The site on this archaeal ferredoxin poses a mixed chemical problem. A binder has to cover a patch of small and aromatic side chains, largely nonpolar, while accommodating the exposed backbone and charged groups around it. Burying nonpolar surface is generally favorable, but polar groups that lose their water need new partners.

Target sequence: MVIEKKIYRVVYSKEKCISAFTCVAFYGDRWAINNDDNKADLIGGKEESPGIWTTEFTEDELELFYKSAEVCPVFAIEIYEKDSGKKIFPVE

The starting design is a helical minibinder of 87 residues: SDELESLSEEELIEVIDELIEEMSELAKRLKELDDEESRELIKRVENRREALRHIKGNIGSIVSPDVVRRIIRAMRKFIEKVRRFLN

Co-folded model of the target and the binder:
């Protein structure tokens, strides 16, 4: 039996960022301040469409990604389960 | 169990200032090392320190005191991790 880690996907809408940088404080390994536009950048992310940044991550990063999304005052950060497409954050 | 719950906004600002100062000391100590892991950790320390500066300016407006308390707890855990690395 092989136990594989679940894969999640974070979706960051940069246009929504209001420069609170709470995500950076919680998970500064994956969020960084961009001094050119005074918004957060998703480290290791790819821009899938204008202003929409994504990356996949394994369940061992879920707690920190979730907390970083939760503390964003404008919910610029969404999280999905990759295989099912289930929205993990924000909750309804 | 947490003294942070009894702190005023002004007292929370003081804790943030202490964390910023501590992060500056840790960054200095990390810069004295010359390896790839230390260089990456410096980036993470400086990134968090700058975030704390922005958060300090926004307590009670776009960043609630409850979020600030959560951030302080997370930062203390991060600082412990950096100190273990330096040992």
């Amino acid at each position: 039996m092989v136990i594989e880690k679940k894969i999640y996907r974070v979706v960051y809408s940069k246009e929504k960022c209001i420069s609170a940088f709470t995500c950076v404080a919680f998970y500064g390994d994956r969020w960084a301040i961009n001094n050119d536009d005074n918004k957060a950048d998703l480290i290791g992310g790819k821009e899938e469409s204008p202003g929409i940044w994504t990356t996949e991550f394994t369940e061992d990063e879920l707690e920190l990604f979730y907390k970083s999304a939760e503390v964003c005052p404008v919910f610029a950060i969404e999280i999905y389960e990759k295989d099912s497409g289930k929205k993990i954050f924000p909750v309804e | 169990s947490d003294e942070l719950e009894s702190l005023s906004e002004e007292e929370l600002i003081e804790v943030i200032d202490e964390l910023i100062e501590e992060m500056s000391e840790l960054a200095k100590r990390l810069k004295e090392l010359d390896d790839e892991e230390s260089r990456e950790l410096i980036k993470r320390v400086e990134n968090r320190r700058e975030a704390l500066r922005h958060i300090k300016g926004n307590i009670g407006s776009i960043v609630s005191p409850d979020v600030v308390r959560r951030i302080i707890r997370a930062m203390r855990k991060f600082i412990e991790k950096v100190r273990r690395f330096l040992n």

The binder meets the target with its third and fourth helices and the loop between them. All structures and binding effects described here are computed predictions, and none has been measured. Each candidate makes a mutation in the template, meaning the best binder design so far, and is compared with it.

## Candidate 1: Lys43→Arg

Binder Lys43, in helix 3, has no steady contact with the target. With arginine in its place, predicted binding is essentially unchanged, and the template stays. Arg43 finds no lasting partner either, so the exchange probably just preserves a positive charge outside the interface.

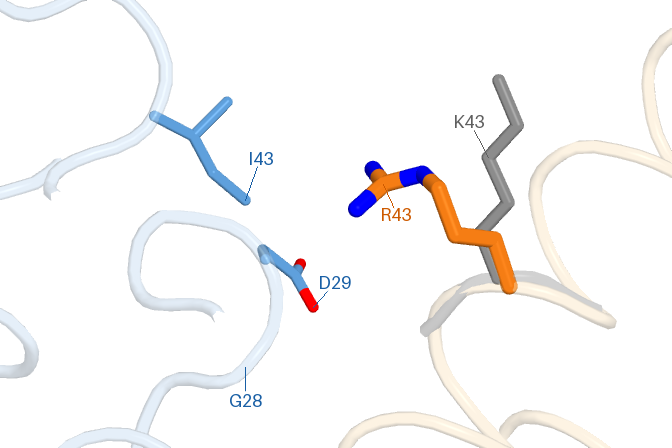
Lys43→Arg is shown with the old side chain in gray, the new one in orange, and target Gly28, Asp29 and Ile43 in blue. Each close-up shows one of several predicted models, with close polar atoms joined by dashes; some don't hold up in repeat predictions, and the text doesn't count them.

## Candidate 2: Val63→Arg

Val63 lies in the binder's connecting loop and rests against target Thr22. The arginine candidate is predicted to bind much more weakly and is dropped. Its position on the target cannot be modelled with confidence. A long, charged side chain is probably hard to accommodate where compact, nonpolar valine sits.

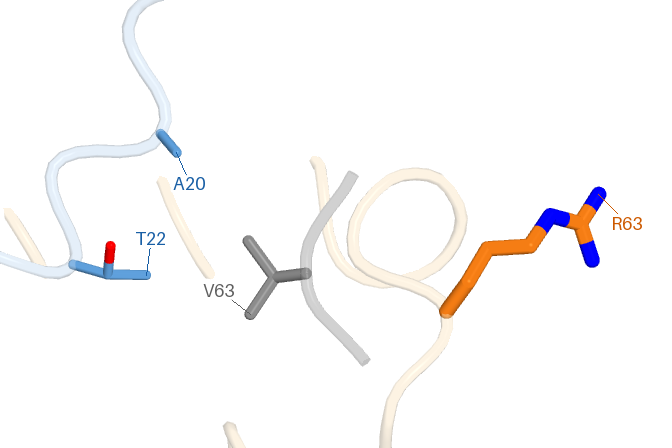
Val63→Arg is overlaid on the template's pose, beside target Ala20 and Thr22.

## Candidate 3: Arg44→Asn

In helix 3, binder Arg44 lies against target Asp29. Substituting asparagine reduces predicted binding, so arginine stays. No reliable pose emerges to explain the result. This template may draw some support from the contact with Asp29, though that need not make arginine a general requirement.

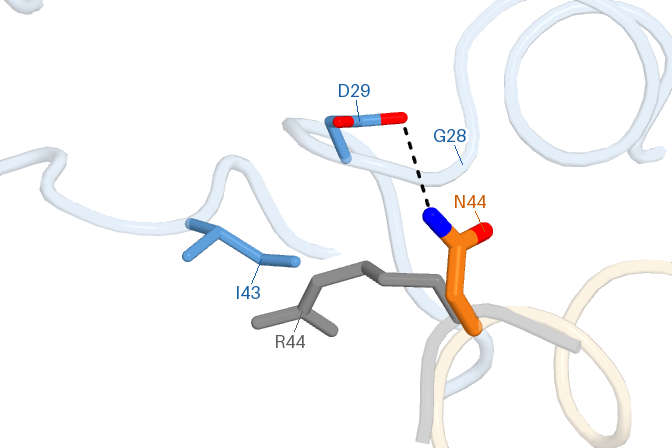
Arg44→Asn appears with target Gly28, Asp29 and Ile43.

## Candidate 4: Ala51→Leu

The methyl group of binder Ala51, in helix 3, touches target Val24 and Ala25. With leucine, the candidate ranks far lower and is discarded. Its binding arrangement is uncertain, but crowding is a reasonable inference: alanine lets helices approach closely, and leucine may hold them apart.

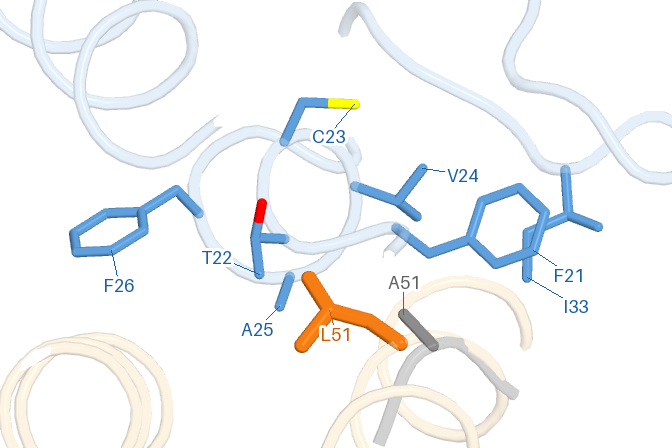
Ala51→Leu is placed on the template's pose, among target residues including Val24, Ala25 and Ile33.

## Candidate 5: Ile71→Trp

From helix 4, binder Ile71 contacts target Thr22, Ala25 and Phe26. Predicted affinity decreases with tryptophan, and the template is kept. The model gives no dependable placement. Both residues are hydrophobic, which suggests that the trouble lies in the size and shape of the rigid indole ring.

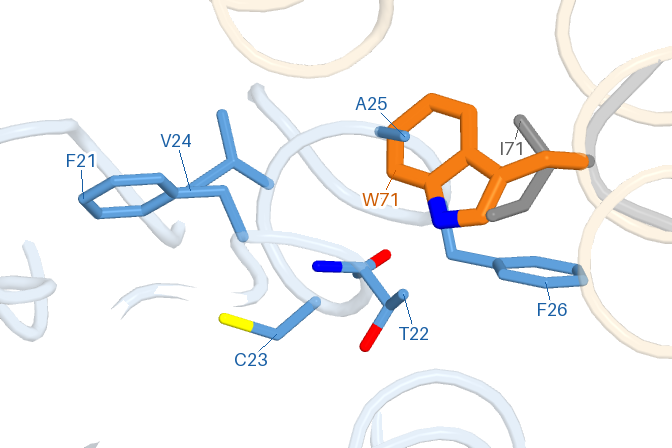
Ile71→Trp is overlaid on the template's pose, with target residues including Thr22, Ala25 and Phe26.

## Candidate 6: Arg44→Gly

This mutation removes the helix 3 side chain that touches target Asp29. Predicted binding is sharply reduced, and the mutation is not kept. As with asparagine, the pose is unresolved. Losing the contact may unsettle this particular template, and glycine's flexibility could add a cost within a helix.

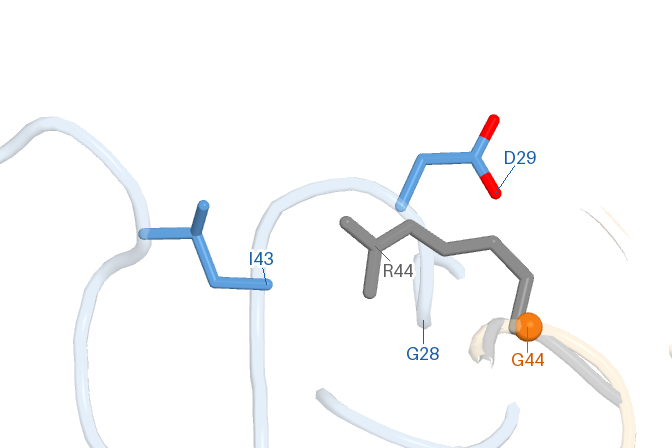
Arg44→Gly is set on the template's pose, near target Gly28, Asp29 and Ile43.

## Candidate 7: Arg48→Gln

Binder Arg48, a turn further along helix 3, lies against target Gly28 and forms a salt bridge with target Asp29. The glutamine candidate ranks far below the template and is rejected. Its contacts cannot be assigned reliably. Glutamine is shorter and neutral, so loss of the charge pair is a likely cause.

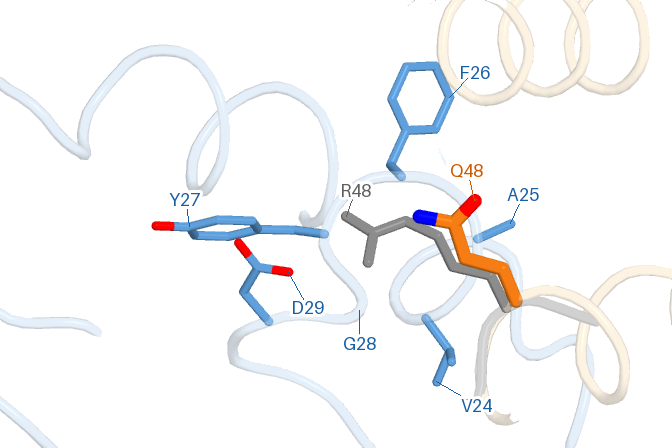
Arg48→Gln is overlaid on the template's pose, alongside target Val24 through Asp29.

## Candidate 8: Ile71→Thr

Threonine replaces the helix 4 isoleucine that covers target Thr22, Ala25 and Phe26. The candidate is predicted to bind more weakly, so isoleucine remains. No trustworthy pose is available. Threonine keeps the branching but is smaller and more polar; together with tryptophan, it suggests a need for a medium-sized nonpolar residue.

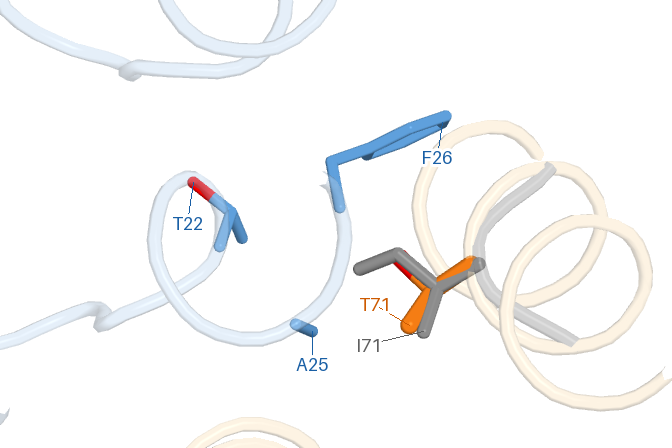
Ile71→Thr is placed on the template's pose, with target Thr22, Ala25 and Phe26.

## Candidate 9: Glu50→Gln

Binder Glu50, in helix 3, leans on target Ile33. Predicted affinity increases greatly with glutamine, and this candidate becomes the template. Gln50 retains the Ile33 contact and adds a hydrogen bond to target Asn35. Its amide is about the size of glutamate's carboxylate but can donate hydrogen bonds. Both the new bond and the removal of a negative charge near an acidic stretch of the target may contribute.

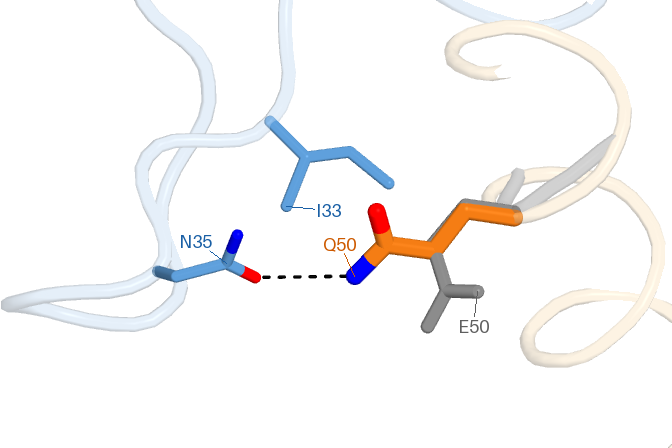
Glu50→Gln is shown with target Ile33 and Asn35.

## Candidate 10: Ala74→Glu

Binder Ala74 touches target Phe26 from helix 4. With glutamate the modelled interface improves, and Glu74 joins Gln50 in the template. The new side chain still meets Phe26, while binder Lys77 now comes close to target Lys67, a pairing of like charges. These contacts do not readily explain the gain, although glutamate might offset the nearby positive charge.

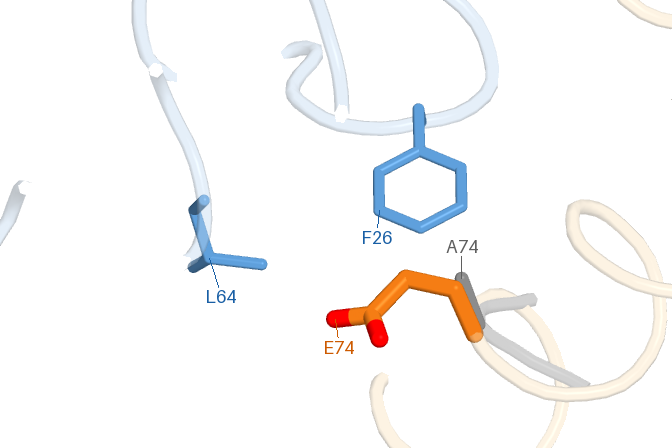
Ala74→Glu appears beside target Phe26 and Leu64.

## Candidate 11: Val67→Gly

In the current template, binder Val67 in helix 4 contacts target Thr22 and Val71. The glycine candidate ranks lower and is set aside. Gly67 makes no persistent contact with the target. The loss of nonpolar packing is the simplest explanation, perhaps compounded by a less stable helix.

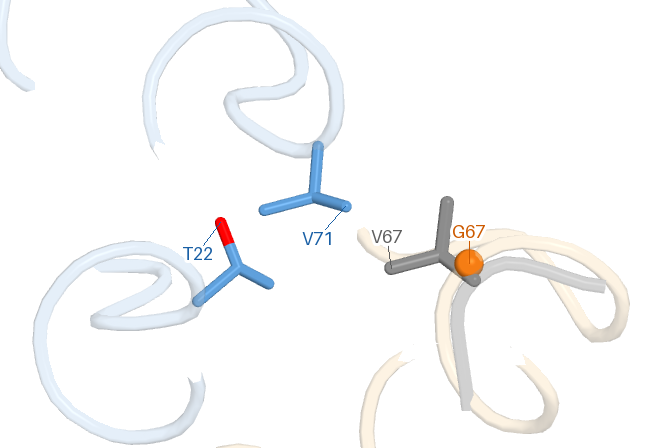
Val67→Gly is shown with target Thr22 and Val71.

## Candidate 12: Arg48→His

Histidine replaces the helix 3 arginine that touches target Gly28 and pairs with target Asp29. The modelled interface deteriorates markedly, so Arg48 is retained. His48 hydrogen-bonds to the backbone of target Val24 and Ala25 and rests against Ala25, while binder Glu74 gains a salt bridge to target Lys67. These additions apparently cannot make up for arginine's reach and charge, as histidine is shorter and mostly neutral.

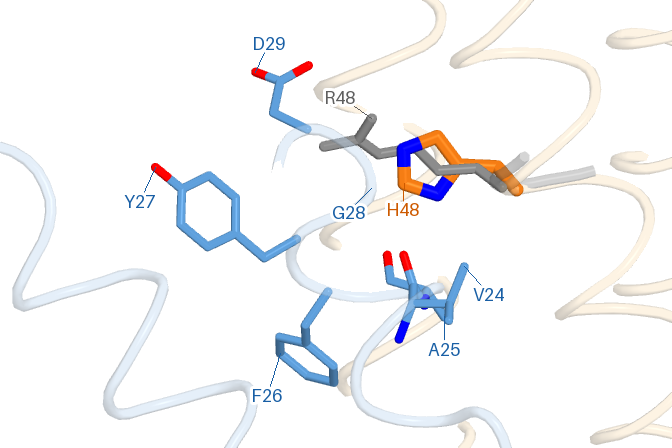
Arg48→His appears alongside target Val24 through Asp29.

## Candidate 13: Arg48→Phe

Here phenylalanine takes the place of binder Arg48, the partner of target Gly28 and Asp29. Predicted affinity decreases steeply, leaving the template as it is. The model cannot place this candidate confidently. An amide, an imidazole and a nonpolar ring all fare poorly here, which points to the salt bridge that each gives up.

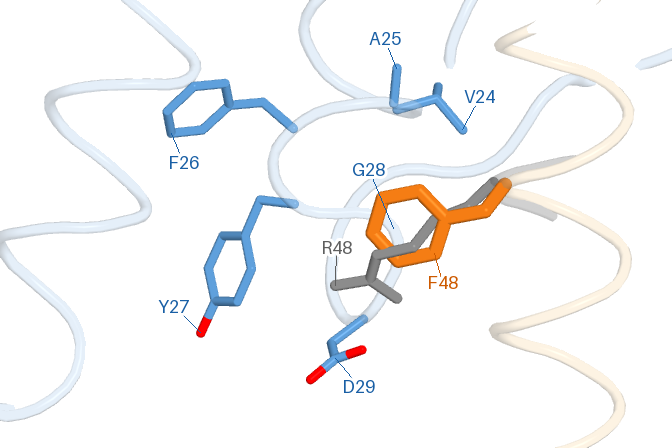
Arg48→Phe is overlaid on the template's pose, with target Val24 through Asp29.

## Candidate 14: Gln50→Ile

Binder Gln50 contacts target Ile33 and hydrogen-bonds to target Asn35. With isoleucine, predicted binding is reduced, and glutamine stays. Ile50 keeps the packing but loses the hydrogen bond. Since both residues are neutral, glutamine's advantage probably involves its amide as well as its lack of charge.

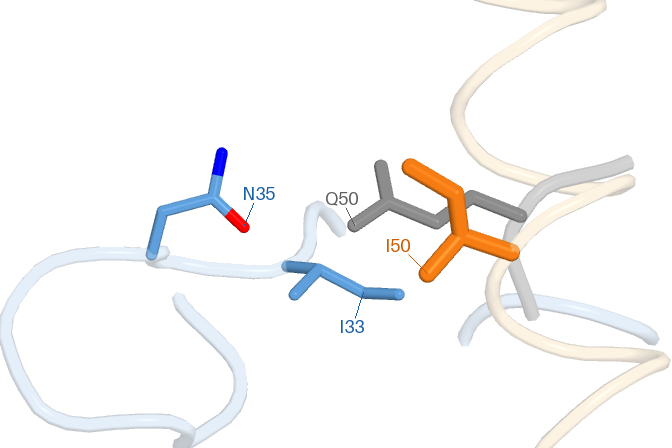
Gln50→Ile is shown beside target Ile33 and Asn35.

## Candidate 15: Arg44→Gly

In the template carrying Glu50→Gln + Ala74→Glu, binder Arg44 both touches target Asp29 and forms a salt bridge with it. The glycine candidate is predicted to bind more tightly and becomes the new template.

Gly44 only grazes target Gly28 and Asp29. Binder Asn47 settles against target Gly28 while losing its hydrogen bonds to the backbone of target Trp31 and Ile33, and binder Arg48 gains contacts with target Ala25 and Tyr27. Removing the bulky side chain may let helix 3 seat differently. The same mutation ranks far lower in candidate 6, so the intervening mutations plausibly make this shift affordable, though their separate roles are untested.

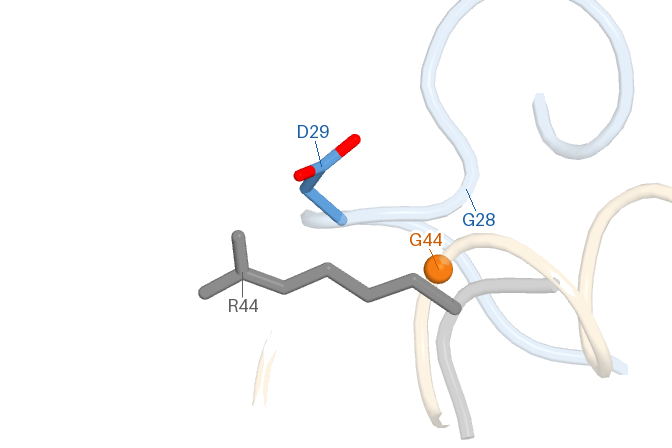
Arg44→Gly appears with target Gly28 and Asp29.

## Candidate 16: Ile55→Gln

Binder Ile55, in helix 3, sits against target Thr22. The glutamine candidate ranks about level with the template and is not adopted. Gln55 and binder Asn58 both form hydrogen bonds to the backbone of target Ala20, while binder Arg48 loses contact with target Ala25. The new polar interactions may roughly balance the lost packing.

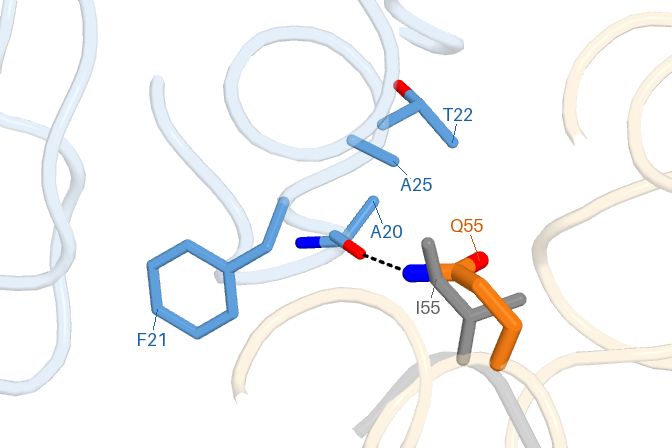
Ile55→Gln is shown with target Ala20, Phe21, Thr22 and Ala25.

## What the target wants

The best design is candidate 15, which carries Arg44→Gly + Glu50→Gln + Ala74→Glu. It ranks far higher than the starting design, and its interface is modelled with confidence.

Final sequence: SDELESLSEEELIEVIDELIEEMSELAKRLKELDDEESRELIKGVENRRQALRHIKGNIGSIVSPDVVRRIIREMRKFIEKVRRFLN

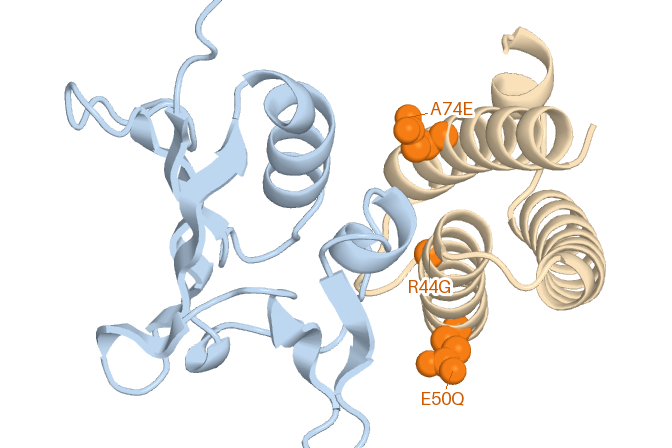
The whole final complex shows the target in pale blue and the binder in pale orange, with side chains that differ from the start as orange spheres.

The predictions favor a closely fitted nonpolar center over target Thr22, Val24, Ala25 and Phe26. On the binder, that means a small residue at 51, compact hydrophobic residues at 63 and 67, and a medium-sized aliphatic one at 71. Binder Ile55 also contacts this patch but tolerates glutamine. Binder His54, Ile62 and Met75 extend the packing, although their preferences are untested.

Around this center, the predictions favor arginine at binder position 48, paired with target Asp29. Glutamine is preferred at 50, even though its contacts do not persist in the final model. Glutamate is preferred over alanine at 74, where it ultimately forms a salt bridge with target Lys67. Binder Asn47 hydrogen-bonds to the backbone of target Gly28, and binder Arg70 pairs with target Glu70, but neither is probed by mutation.

By these predictions, the changes to avoid in the binder are added bulk at 51, a long charged residue at 63, loss of the side chain at 67, an oversized or polar residue at 71, and replacement of Arg48. Glycine at 44 is favored only in the template that already carries Gln50 and Glu74, so its value has to be judged together with the rest of the interface.